# Changing an antibody Fv against a phage repressor protein

The target is phage repressor protein C with HTH and peptidase S24 domain, from Streptosporangium.

Target sequence: MRVRVEGNSMLPALRSGDWLWVRRGAPIRAGDLVVARLPSDPSRLIVKRAVWEADGEWWLESDNQRAPGRRDSWDFGALPPSALVGRVVLRYWPLTFLRAR

Starting Fv, with VH and VL each numbered sequentially: VH: QVQLVQSGAEVKKPGASVKVSCKAFGYTFDNPVIHWVRQAPGQGLEWVGWILMKFNVANYAQKFQGRVTMTRDTSISTAYMELSRLRSDDTAVYYCARKIRPESPYFIWGQGTMVTVSS VL: DIQMTQSPSSVSASVGDRVTIACRASESIGNALNWYQQRPGKAPQLLIYAAKPLLSGVPSRFSGSGSGTDFTLTINSLQPEDFATYYCQQGFGRHMTFGGGTKLEIK

Here is the predicted structure of the unmutated complex.
Amino acid sequence: MRVRVEGNSMLPALRSGDWLWVRRGAPIRAGDLVVARLPSDPSRLIVKRAVWEADGEWWLESDNQRAPGRRDSWDFGALPPSALVGRVVLRYWPLTFLRAR
Amino acid sequence: QVQLVQSGAEVKKPGASVKVSCKAFGYTFDNPVIHWVRQAPGQGLEWVGWILMKFNVANYAQKFQGRVTMTRDTSISTAYMELSRLRSDDTAVYYCARKIRPESPYFIWGQGTMVTVSS
Amino acid sequence: DIQMTQSPSSVSASVGDRVTIACRASESIGNALNWYQQRPGKAPQLLIYAAKPLLSGVPSRFSGSGSGTDFTLTINSLQPEDFATYYCQQGFGRHMTFGGGTKLEIK
């Protein structure tokens, strides 16, 4: 599954416009980047960092806590397994062959 | 619907410790974040820290780092704040608070616990 | 962390006056701002949550406005029982952060 990053909530790890390869249903460990369904709009996907786990639920955080419009578990609580789409296994930038500064 | 009930007033001598409890009654959603806030007489409200009850993870304001410990017992829906090496300027009312729901900016508060530190 | 700047620190006003208290967040908090009233010797009481809605039982002379970083509490037609300290408090993100308070004194 491929998704594109929009917004700056995962800086510096992910930039707006980055393309991700997501392995659906992959086991999640603390520190992984995950794709989840936004609780207020399950048709919308978000990318967050899995931080803490208890009883199959994950506390997800934005890497950039100062991003405008940031939404993470501080705003919607821990997410159940049914809201987790998958683990990011590969980040690539189709434009990464240009020199990044 | 949700009510937070705190333990009773305490009088302590300098150098002692105090442990304040905060028990939730009524229907509660999973994953409450319990905040602790204090107010010294005639002073403003001062945030002490939070605990994520489900995950047993706590974070403290820098001023209290090394003197405060926040714990919980989820089987009885109770959070605890322990403050050690008490000083007279720790005299305050101590409150626990939580959001009604994670997405709500609205907090419900415990009734407060007066802690008096005197010789 | 988000810092809350509240002004003025104190105000003197007469019964019947309109009083406006300002609160500014160091970063956008959307509408995640609460207003509290604290009377002398009492616990703080919530007046307004989410910037604008009044809590049940709060007189209609109180109103909140603003979003993002700039918020106001307005008391229309000030009453003697409105003598208190008012606090803004942000509920966005990880920490509860309070303004320094505004002491309202009745002339």
């Amino acid at each position: 599954m491929r998704v594109r990053v929009e917004g700056n909530s995962m800086l510096p790890a992910l930039r707006s416009g980055d393309w991700l390869w997501v392995r659906r249903g992959a086991p999640i460990r603390a520190g992984d980047l995950v794709v989840a369904r936004l609780p207020s709009d399950p048709s919308r996907l978000i990318v967050k960092r899995a931080v803490w786990e208890a009883d199959g639920e994950w506390w997800l955080e934005s890497d950039n806590q100062r991003a405008p419009g940031r939404r993470d578990s501080w705003d919607f609580g821990a997410l159940p397994p049914s809201a987790l789409v998958g683990r990011v296994v590969l980040r690539y930038w189709p434009l990464t062959f240009l020199r990044a500064r | 619907q949700v009510q937070l009930v705190q333990s009773g007033a305490e009088v302590k001598k300098p150098g002692a410790s105090v442990k304040v409890s905060c028990k939730a009654f009524g229907y509660t959603f999973d994953n409450p974040v319990i905040h602790w806030v204090r107010q010294a007489p005639g002073q403003g409200l001062e945030w002490v820290g939070w605990i994520l009850m489900k995950f047993n993870v706590a974070n403290y304001a820098q001023k209290f780092q090394g003197r405060v410990t926040m714990t919980r017992d989820t089987s009885i829906s109770t959070a605890y704040m322990e403050l050690s090496r008490l000083r007279s300027d720790d005299t305050a009312v101590y409150y626990c608070a939580r959001k009604i729901r994670p997405e709500s900016p609205y907090f419900i508060w415990g009734q407060g616990t007066m802690v008096t530190v005197s010789s | 962390d988000i810092q809350m700047t509240q002004s003025p620190s104190s105000v003197s006003a007469s019964v019947g006056d309109r009083v406006t208290i300002a609160c500014r967040a160091s970063e956008s908090i959307g509408n995640a701002l609460n207003w509290y009233q604290q009377r002398p010797g009492k616990a703080p009481q919530l007046l307004i949550y989410a910037a604008k809605p009044l809590l049940s039982g709060v007189p209609s002379r109180f109103s909140g406005s603003g979003s993002g970083t700039d918020f106001t509490l307005t008391i229309n037609s000030l009453q003697p029982e409105d003598f208190a300290t008012y606090y803004c408090q942000q509920g966005f993100g990880r920490h509860m952060t309070f303004g320094g308070g505004t002491k309202l004194e009745i002339k």

All the structures and effects we discuss come from computation, not experiment.

## VH F55L + VH P102K

Under VH F55L + VH P102K, predicted affinity for the target drops sharply. In the parent sequence, our best design at any given moment, VH Phe55 of CDR-H2 lies against target Trp52, Glu53, Ala54, Trp59 and Ala78. VH Pro102 of CDR-H3 rests on target Phe76 and Gly77. Leucine probably covers less surface than the ring, and lysine adds charge beside a nonpolar spot, but the mutant cannot be placed reliably enough to check.

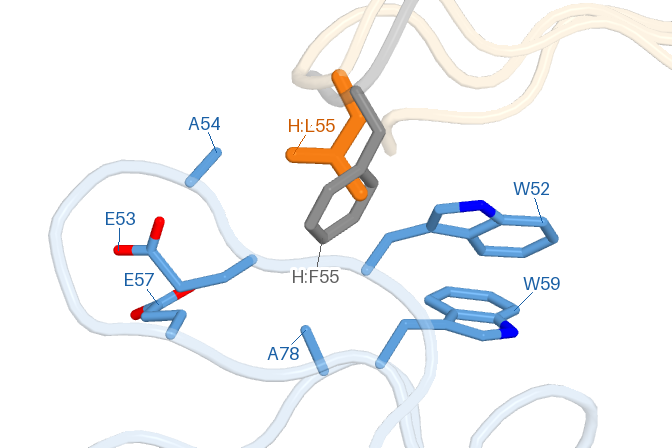
VH F55L overlaid on the parent's pose near target Trp52, Trp59 and Ala78, with the old side chain gray, the new one orange and target residues blue. Throughout, dashed lines are the polar contacts of just the one model drawn; the text goes by what most predictions agree on, which may be fewer bonds.

## VH K54L + VL G93S

Put simply, VH K54L + VL G93S is predicted to make this binder stick far less tightly. VH Lys54, in CDR-H2, touches target Ala54 and forms a salt bridge with target Glu57. VL Gly93, in CDR-L3, only grazes the target. No dependable pose emerges, but leucine cannot pair with glutamate, so we suspect the lost charge.

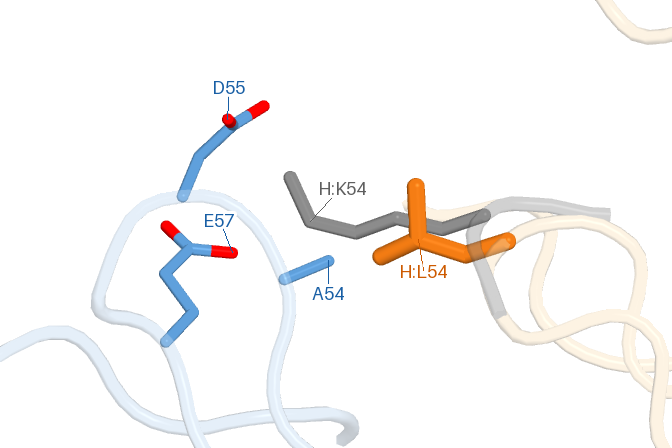
VH K54L beside target Ala54, Asp55 and Glu57.

## VH L52F + VH F55V

Within CDR-H2, VH L52F + VH F55V weakens predicted binding. VH Leu52 normally nestles against three target tryptophans, Trp52, Trp59 and Trp74. Phenylalanine may crowd that space, while valine at VH 55 may be too short for the neighboring surface. With the mutant's placement uncertain, both remain inferences.

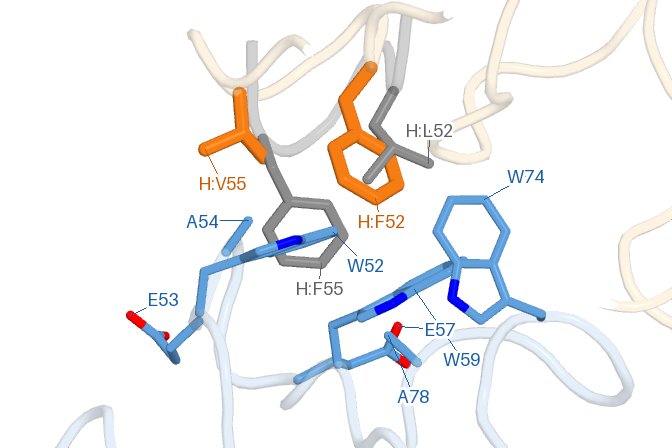
VH L52F and VH F55V with target Trp52, Trp59 and Trp74.

## VH W50M + VH K54R + VH F55M

Under VH W50M + VH K54R + VH F55M, computed affinity falls steeply. VH Trp50, also in CDR-H2, leans on target Trp74 in the parent sequence. Arginine preserves the charge at VH 54, but two aromatic rings become flexible methionines. Losing those flat surfaces is a plausible cause, though we have no trustworthy structure.

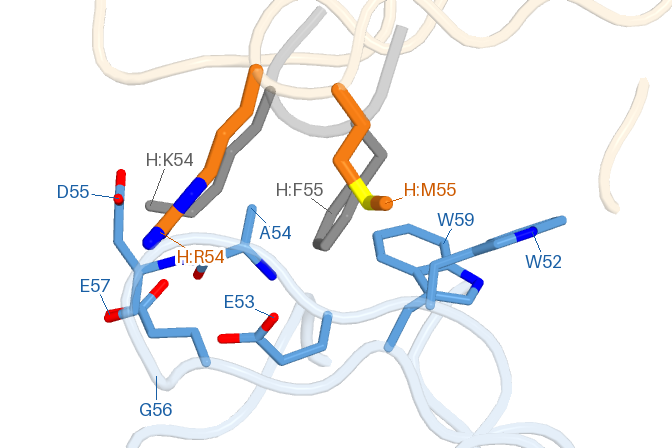
VH F55M and VH K54R overlaid on the parent's pose near target Trp52, Glu57 and Trp59.

## VH N31I + VH K54D

Put simply, we expect VH N31I + VH K54D to loosen the binder's hold greatly. VH Asn31, in CDR-H1, only brushes target Glu57 and Ala78. The new contacts are unresolved, but aspartate at VH 54 would put a negative charge beside target Glu57, probably turning attraction into repulsion.

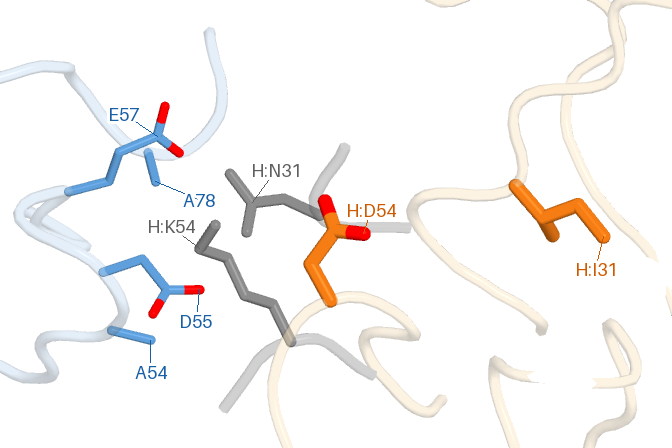
VH K54D and VH N31I overlaid on the parent's pose near target Asp55, Glu57 and Ala78.

## VL G93W + VL R94T

Over in CDR-L3, VL G93W + VL R94T greatly weakens modelled binding. VL Arg94 pairs with target Glu61 and lies along target Gln65 and Trp74. Threonine has neither the charge nor the reach for that, and tryptophan may not fit where glycine sits. The mutant finds no convincing position.

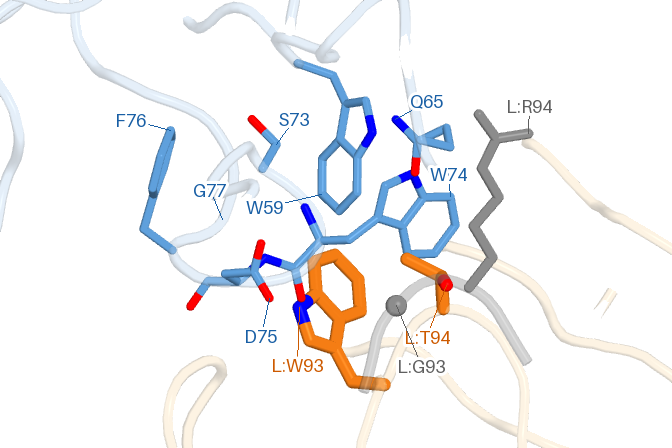
VL R94T and VL G93W overlaid on the parent's pose near target Gln65, Trp74 and Asp75.

## VH F55I + VH K99W + VH E103H

Under VH F55I + VH K99W + VH E103H, predicted affinity goes far down. In the parent's CDR-H3, VH Lys99 skims target Trp74, and VH Glu103 shares a backbone hydrogen bond with target Asp75. Histidine could in principle keep that bond, so the missing VH Phe55 ring or the bulky tryptophan may matter more. Where this mutant sits is unclear.

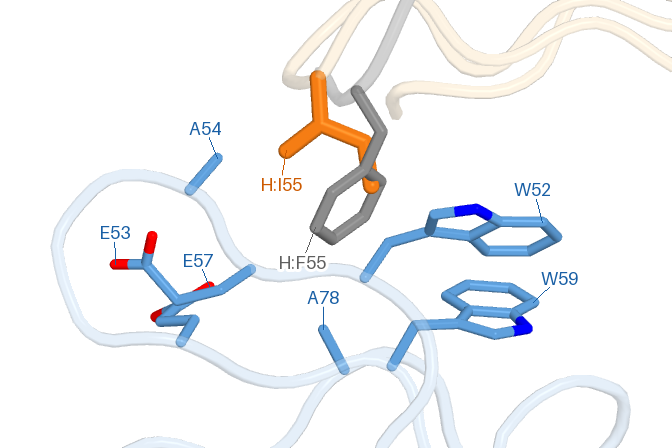
VH F55I overlaid on the parent's pose near target Trp52, Ala54 and Trp59.

## VH F55H + VH P102H

Put simply, VH F55H + VH P102H is predicted to make the binder cling much less tightly. Histidine keeps a ring at VH 55, but a smaller, more polar one, which may suit target Trp52 and Trp59 poorly. The proline against target Phe76 goes too, and without a reliable pose we cannot divide the blame.

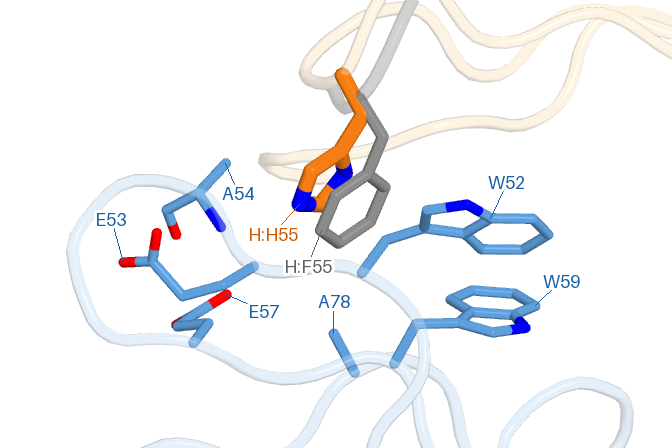
VH F55H overlaid on the parent's pose near target Trp52, Trp59 and Ala78.

## VH N31T + VL F92L

Spanning CDR-H1 and CDR-L3, VH N31T + VL F92L weakens computed binding. VL Phe92 lies against target Arg70, and an aromatic face generally suits arginine better than leucine does. VH Asn31 has little contact to lose, which points toward the VL change, although the mutant's geometry is uncertain.

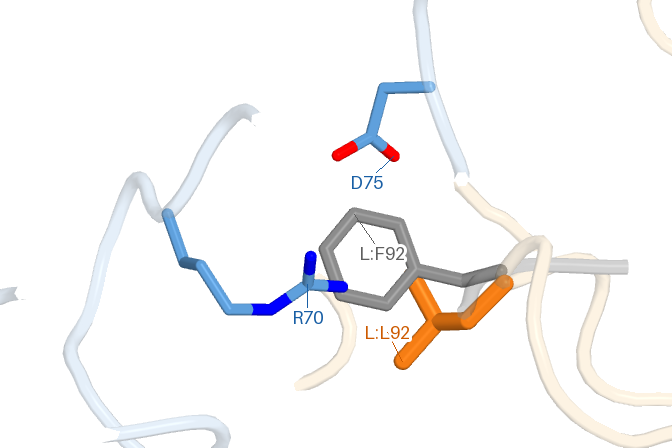
VL F92L overlaid on the parent's pose near target Arg70 and Asp75.

## VH P32Q + VL G93S

Under VH P32Q + VL G93S, predicted affinity goes up. VH 32, in CDR-H1, has no lasting target contact before or after, and VL 93 gives up its faint ones. Next door, however, VL Phe92 gains a backbone hydrogen bond to target Arg70. Replacing proline and glycine alters backbone freedom, so the benefit may come through loop shape. Since VL G93S is tolerated here, VH K54L looks more responsible for their earlier joint loss. This mutant becomes the parent sequence.

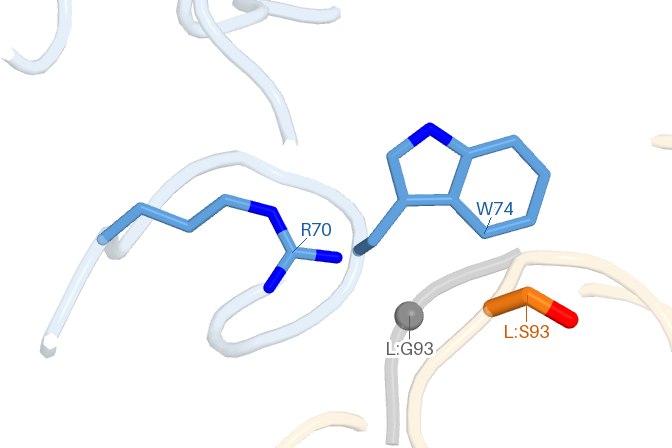
VL G93S with target Arg70 and Trp74.

## VH W50L + VH K54W

Put simply, VH W50L + VH K54W leaves a far looser predicted grip. Leucine shrinks the surface offered to target Trp74, and tryptophan cannot form the salt bridge with target Glu57. We get no credible pose, but added bulk at one position apparently does not repay those losses.

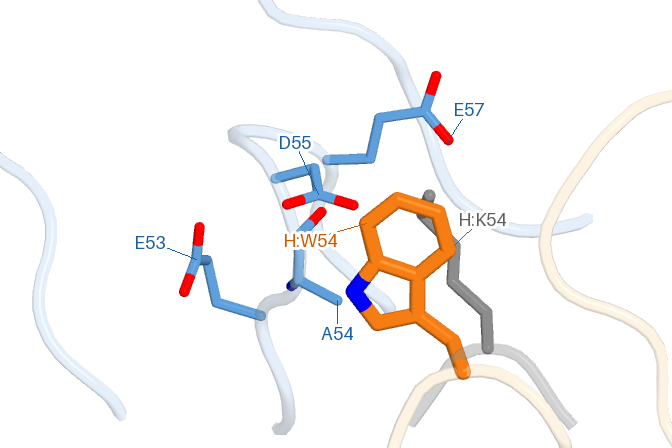
VH K54W overlaid on the parent's pose near target Ala54, Asp55 and Glu57.

## VH E103D + VL R94Y

Across CDR-H3 and CDR-L3, VH E103D + VL R94Y severely weakens predicted binding. Aspartate retains the charge at VH 103, whose bond to target Asp75 uses the backbone anyway. Tyrosine removes the positive partner of target Glu61, making it the likelier culprit, though the new contacts cannot be assigned.

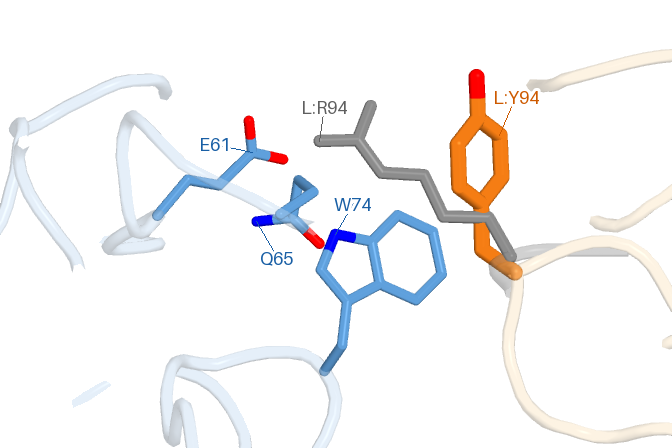
VL R94Y overlaid on the parent's pose near target Glu61, Gln65 and Trp74.

## VL F92E + VL R94G

Under VL F92E + VL R94G, modelled affinity plunges. VL Phe92 hydrogen-bonds to target Arg70, and glutamate there could conceivably add a salt bridge, but no settled pose supports that. Glycine, meanwhile, removes the whole side chain that meets target Glu61 and Trp74, probably at considerable cost.

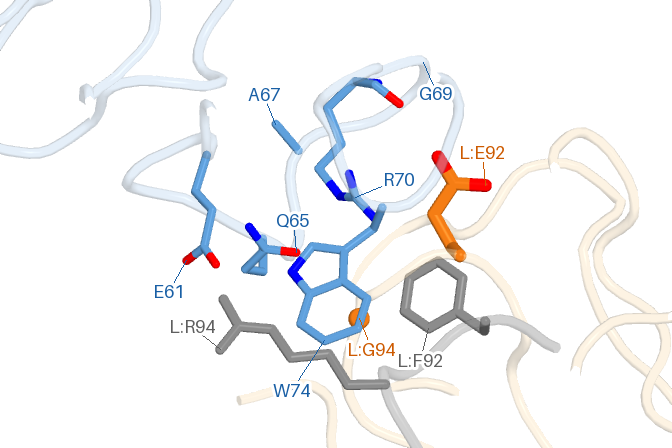
VL F92E and VL R94G with target Glu61, Arg70 and Trp74.

## VH N31R + VH R101F

Put simply, VH N31R + VH R101F is predicted to make this binder stick more tightly. In the current parent sequence, VH Asn31 rests on target Gly77 and Ala78; arginine instead forms a salt bridge with target Glu57. In CDR-H3, VH Arg101 has no consistent partner, whereas phenylalanine settles against target Trp59, Trp74, Phe76 and Gly77.

Elsewhere, VH Leu52 regains contact with target Trp74, and VH Glu103 loses its backbone bond to target Asp75. Both new side chains complement their surroundings, so either could explain the gain. We carry both forward.

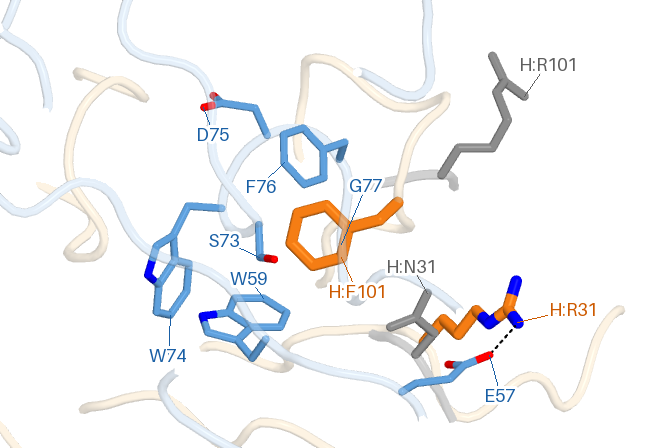
VH R101F and VH N31R with target Glu57, Trp59, Trp74 and Phe76.

## VH K54L + VL A32D

In CDR-H2 and CDR-L1, VH K54L + VL A32D greatly weakens computed binding. Leucine still touches target Ala54 and Glu57, but its salt bridge is gone. VL 32 makes no regular contact either way. VH Arg31 adds contacts with target Glu57 and Ala78, while VH Phe101 slips off target Trp59 and Trp74. Packing alone seems insufficient at VH 54, although the aspartate could also act indirectly.

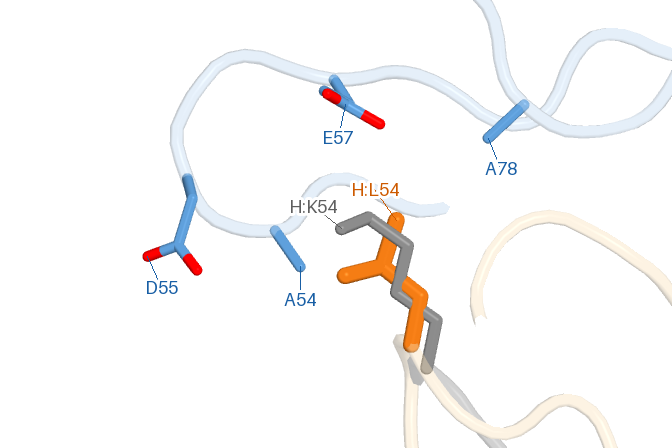
VH K54L with target Ala54, Glu57 and Ala78.

## VH L52I + VH V57R

Under VH L52I + VH V57R, predicted affinity holds roughly steady. Isoleucine meets the same three target tryptophans, and arginine at VH 57, in CDR-H2, touches target Trp52 as valine does. VH Val33 picks up target Trp59, and VH Glu103 gains a hydrogen bond to target Ser40 and a salt bridge with target Arg71. But VH Phe101 loses target Trp59 and Trp74, perhaps cancelling those gains. We keep the parent sequence.

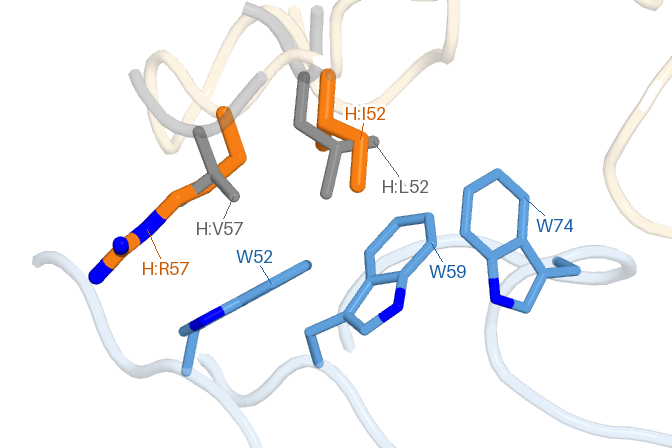
VH L52I and VH V57R with target Trp52, Trp59 and Trp74.

## VH L52I + VH P102G + VH P105N

Put simply, VH L52I + VH P102G + VH P105N tightens the predicted hold. Isoleucine again preserves the tryptophan contacts. VH 102 trades packing against target Phe76 for a backbone hydrogen bond with target Asp75, which the previously unengaged VH 105 now grazes. VH Lys99 gains a hydrogen bond to the backbone of target Trp74, and VH Val33 reaches target Trp59.

Removing two prolines may let CDR-H3 fit the target's short helix more closely, though no change is tested alone. All three enter the parent sequence.

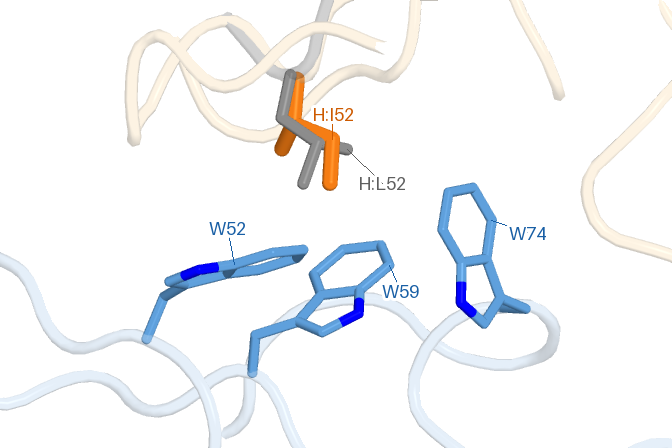
VH L52I with target Trp52, Trp59 and Trp74.

## VH T28S + VH K54L

Across CDR-H1 and CDR-H2, VH T28S + VH K54L weakens predicted binding. Neither threonine nor serine at VH 28 engages the target steadily. Leucine at VH 54 keeps target Ala54 but loses both the packing and the salt bridge with target Glu57, again suggesting that lysine matters. The parent sequence stands.

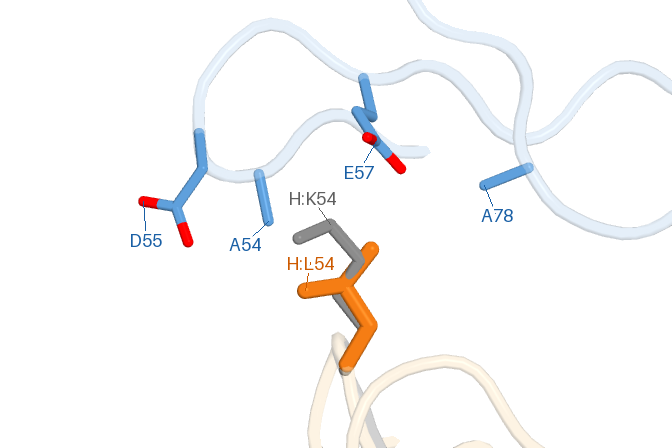
VH K54L with target Ala54, Asp55 and Glu57.

## What this target wants from a binder

The best design carries VH N31R + P32Q + L52I + R101F + P102G + P105N, together with VL G93S. Its predicted binding is far better than at the start, and its modelled interface is moderately confident.

Final sequence: VH: QVQLVQSGAEVKKPGASVKVSCKAFGYTFDRQVIHWVRQAPGQGLEWVGWIIMKFNVANYAQKFQGRVTMTRDTSISTAYMELSRLRSDDTAVYYCARKIFGESNYFIWGQGTMVTVSS VL: DIQMTQSPSSVSASVGDRVTIACRASESIGNALNWYQQRPGKAPQLLIYAAKPLLSGVPSRFSGSGSGTDFTLTINSLQPEDFATYYCQQGFSRHMTFGGGTKLEIK

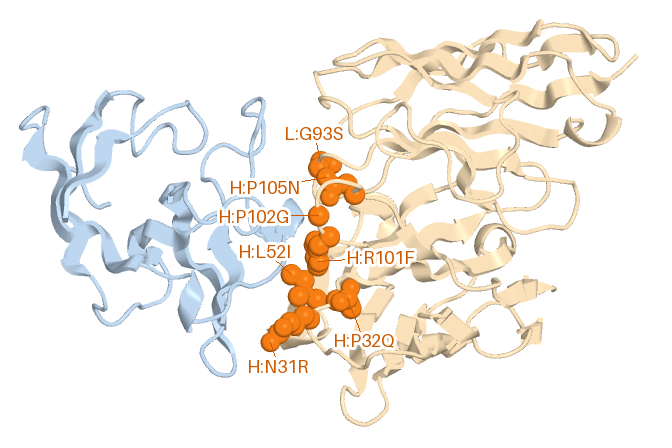
The final complex, with the target pale blue, the binder pale orange and side chains that differ from the start as orange spheres.

The predictions favor a hydrophobic cover over target Trp52, Trp59 and Trp74. That means aromatic rings at VH 50, 55 and 101, supported by valine at VH 33 and leucine or isoleucine at VH 52.

Around that cover, they favor long, positive side chains: VH Lys54 and VH Arg31 for target Glu57, and VL Arg94 for target Glu61. They also favor keeping VL Phe92 beside target Arg70, and a CDR-H3 with glycine at VH 102 that can hydrogen-bond to the backbone of target Trp74 and Asp75.

Because the changes come in groups, each position's role is an inference. Still, the predictions consistently argue against replacing VH Phe55 with something smaller or more polar, giving up the VH Trp50 ring, or removing the positive charge at VH 54 or VL 94.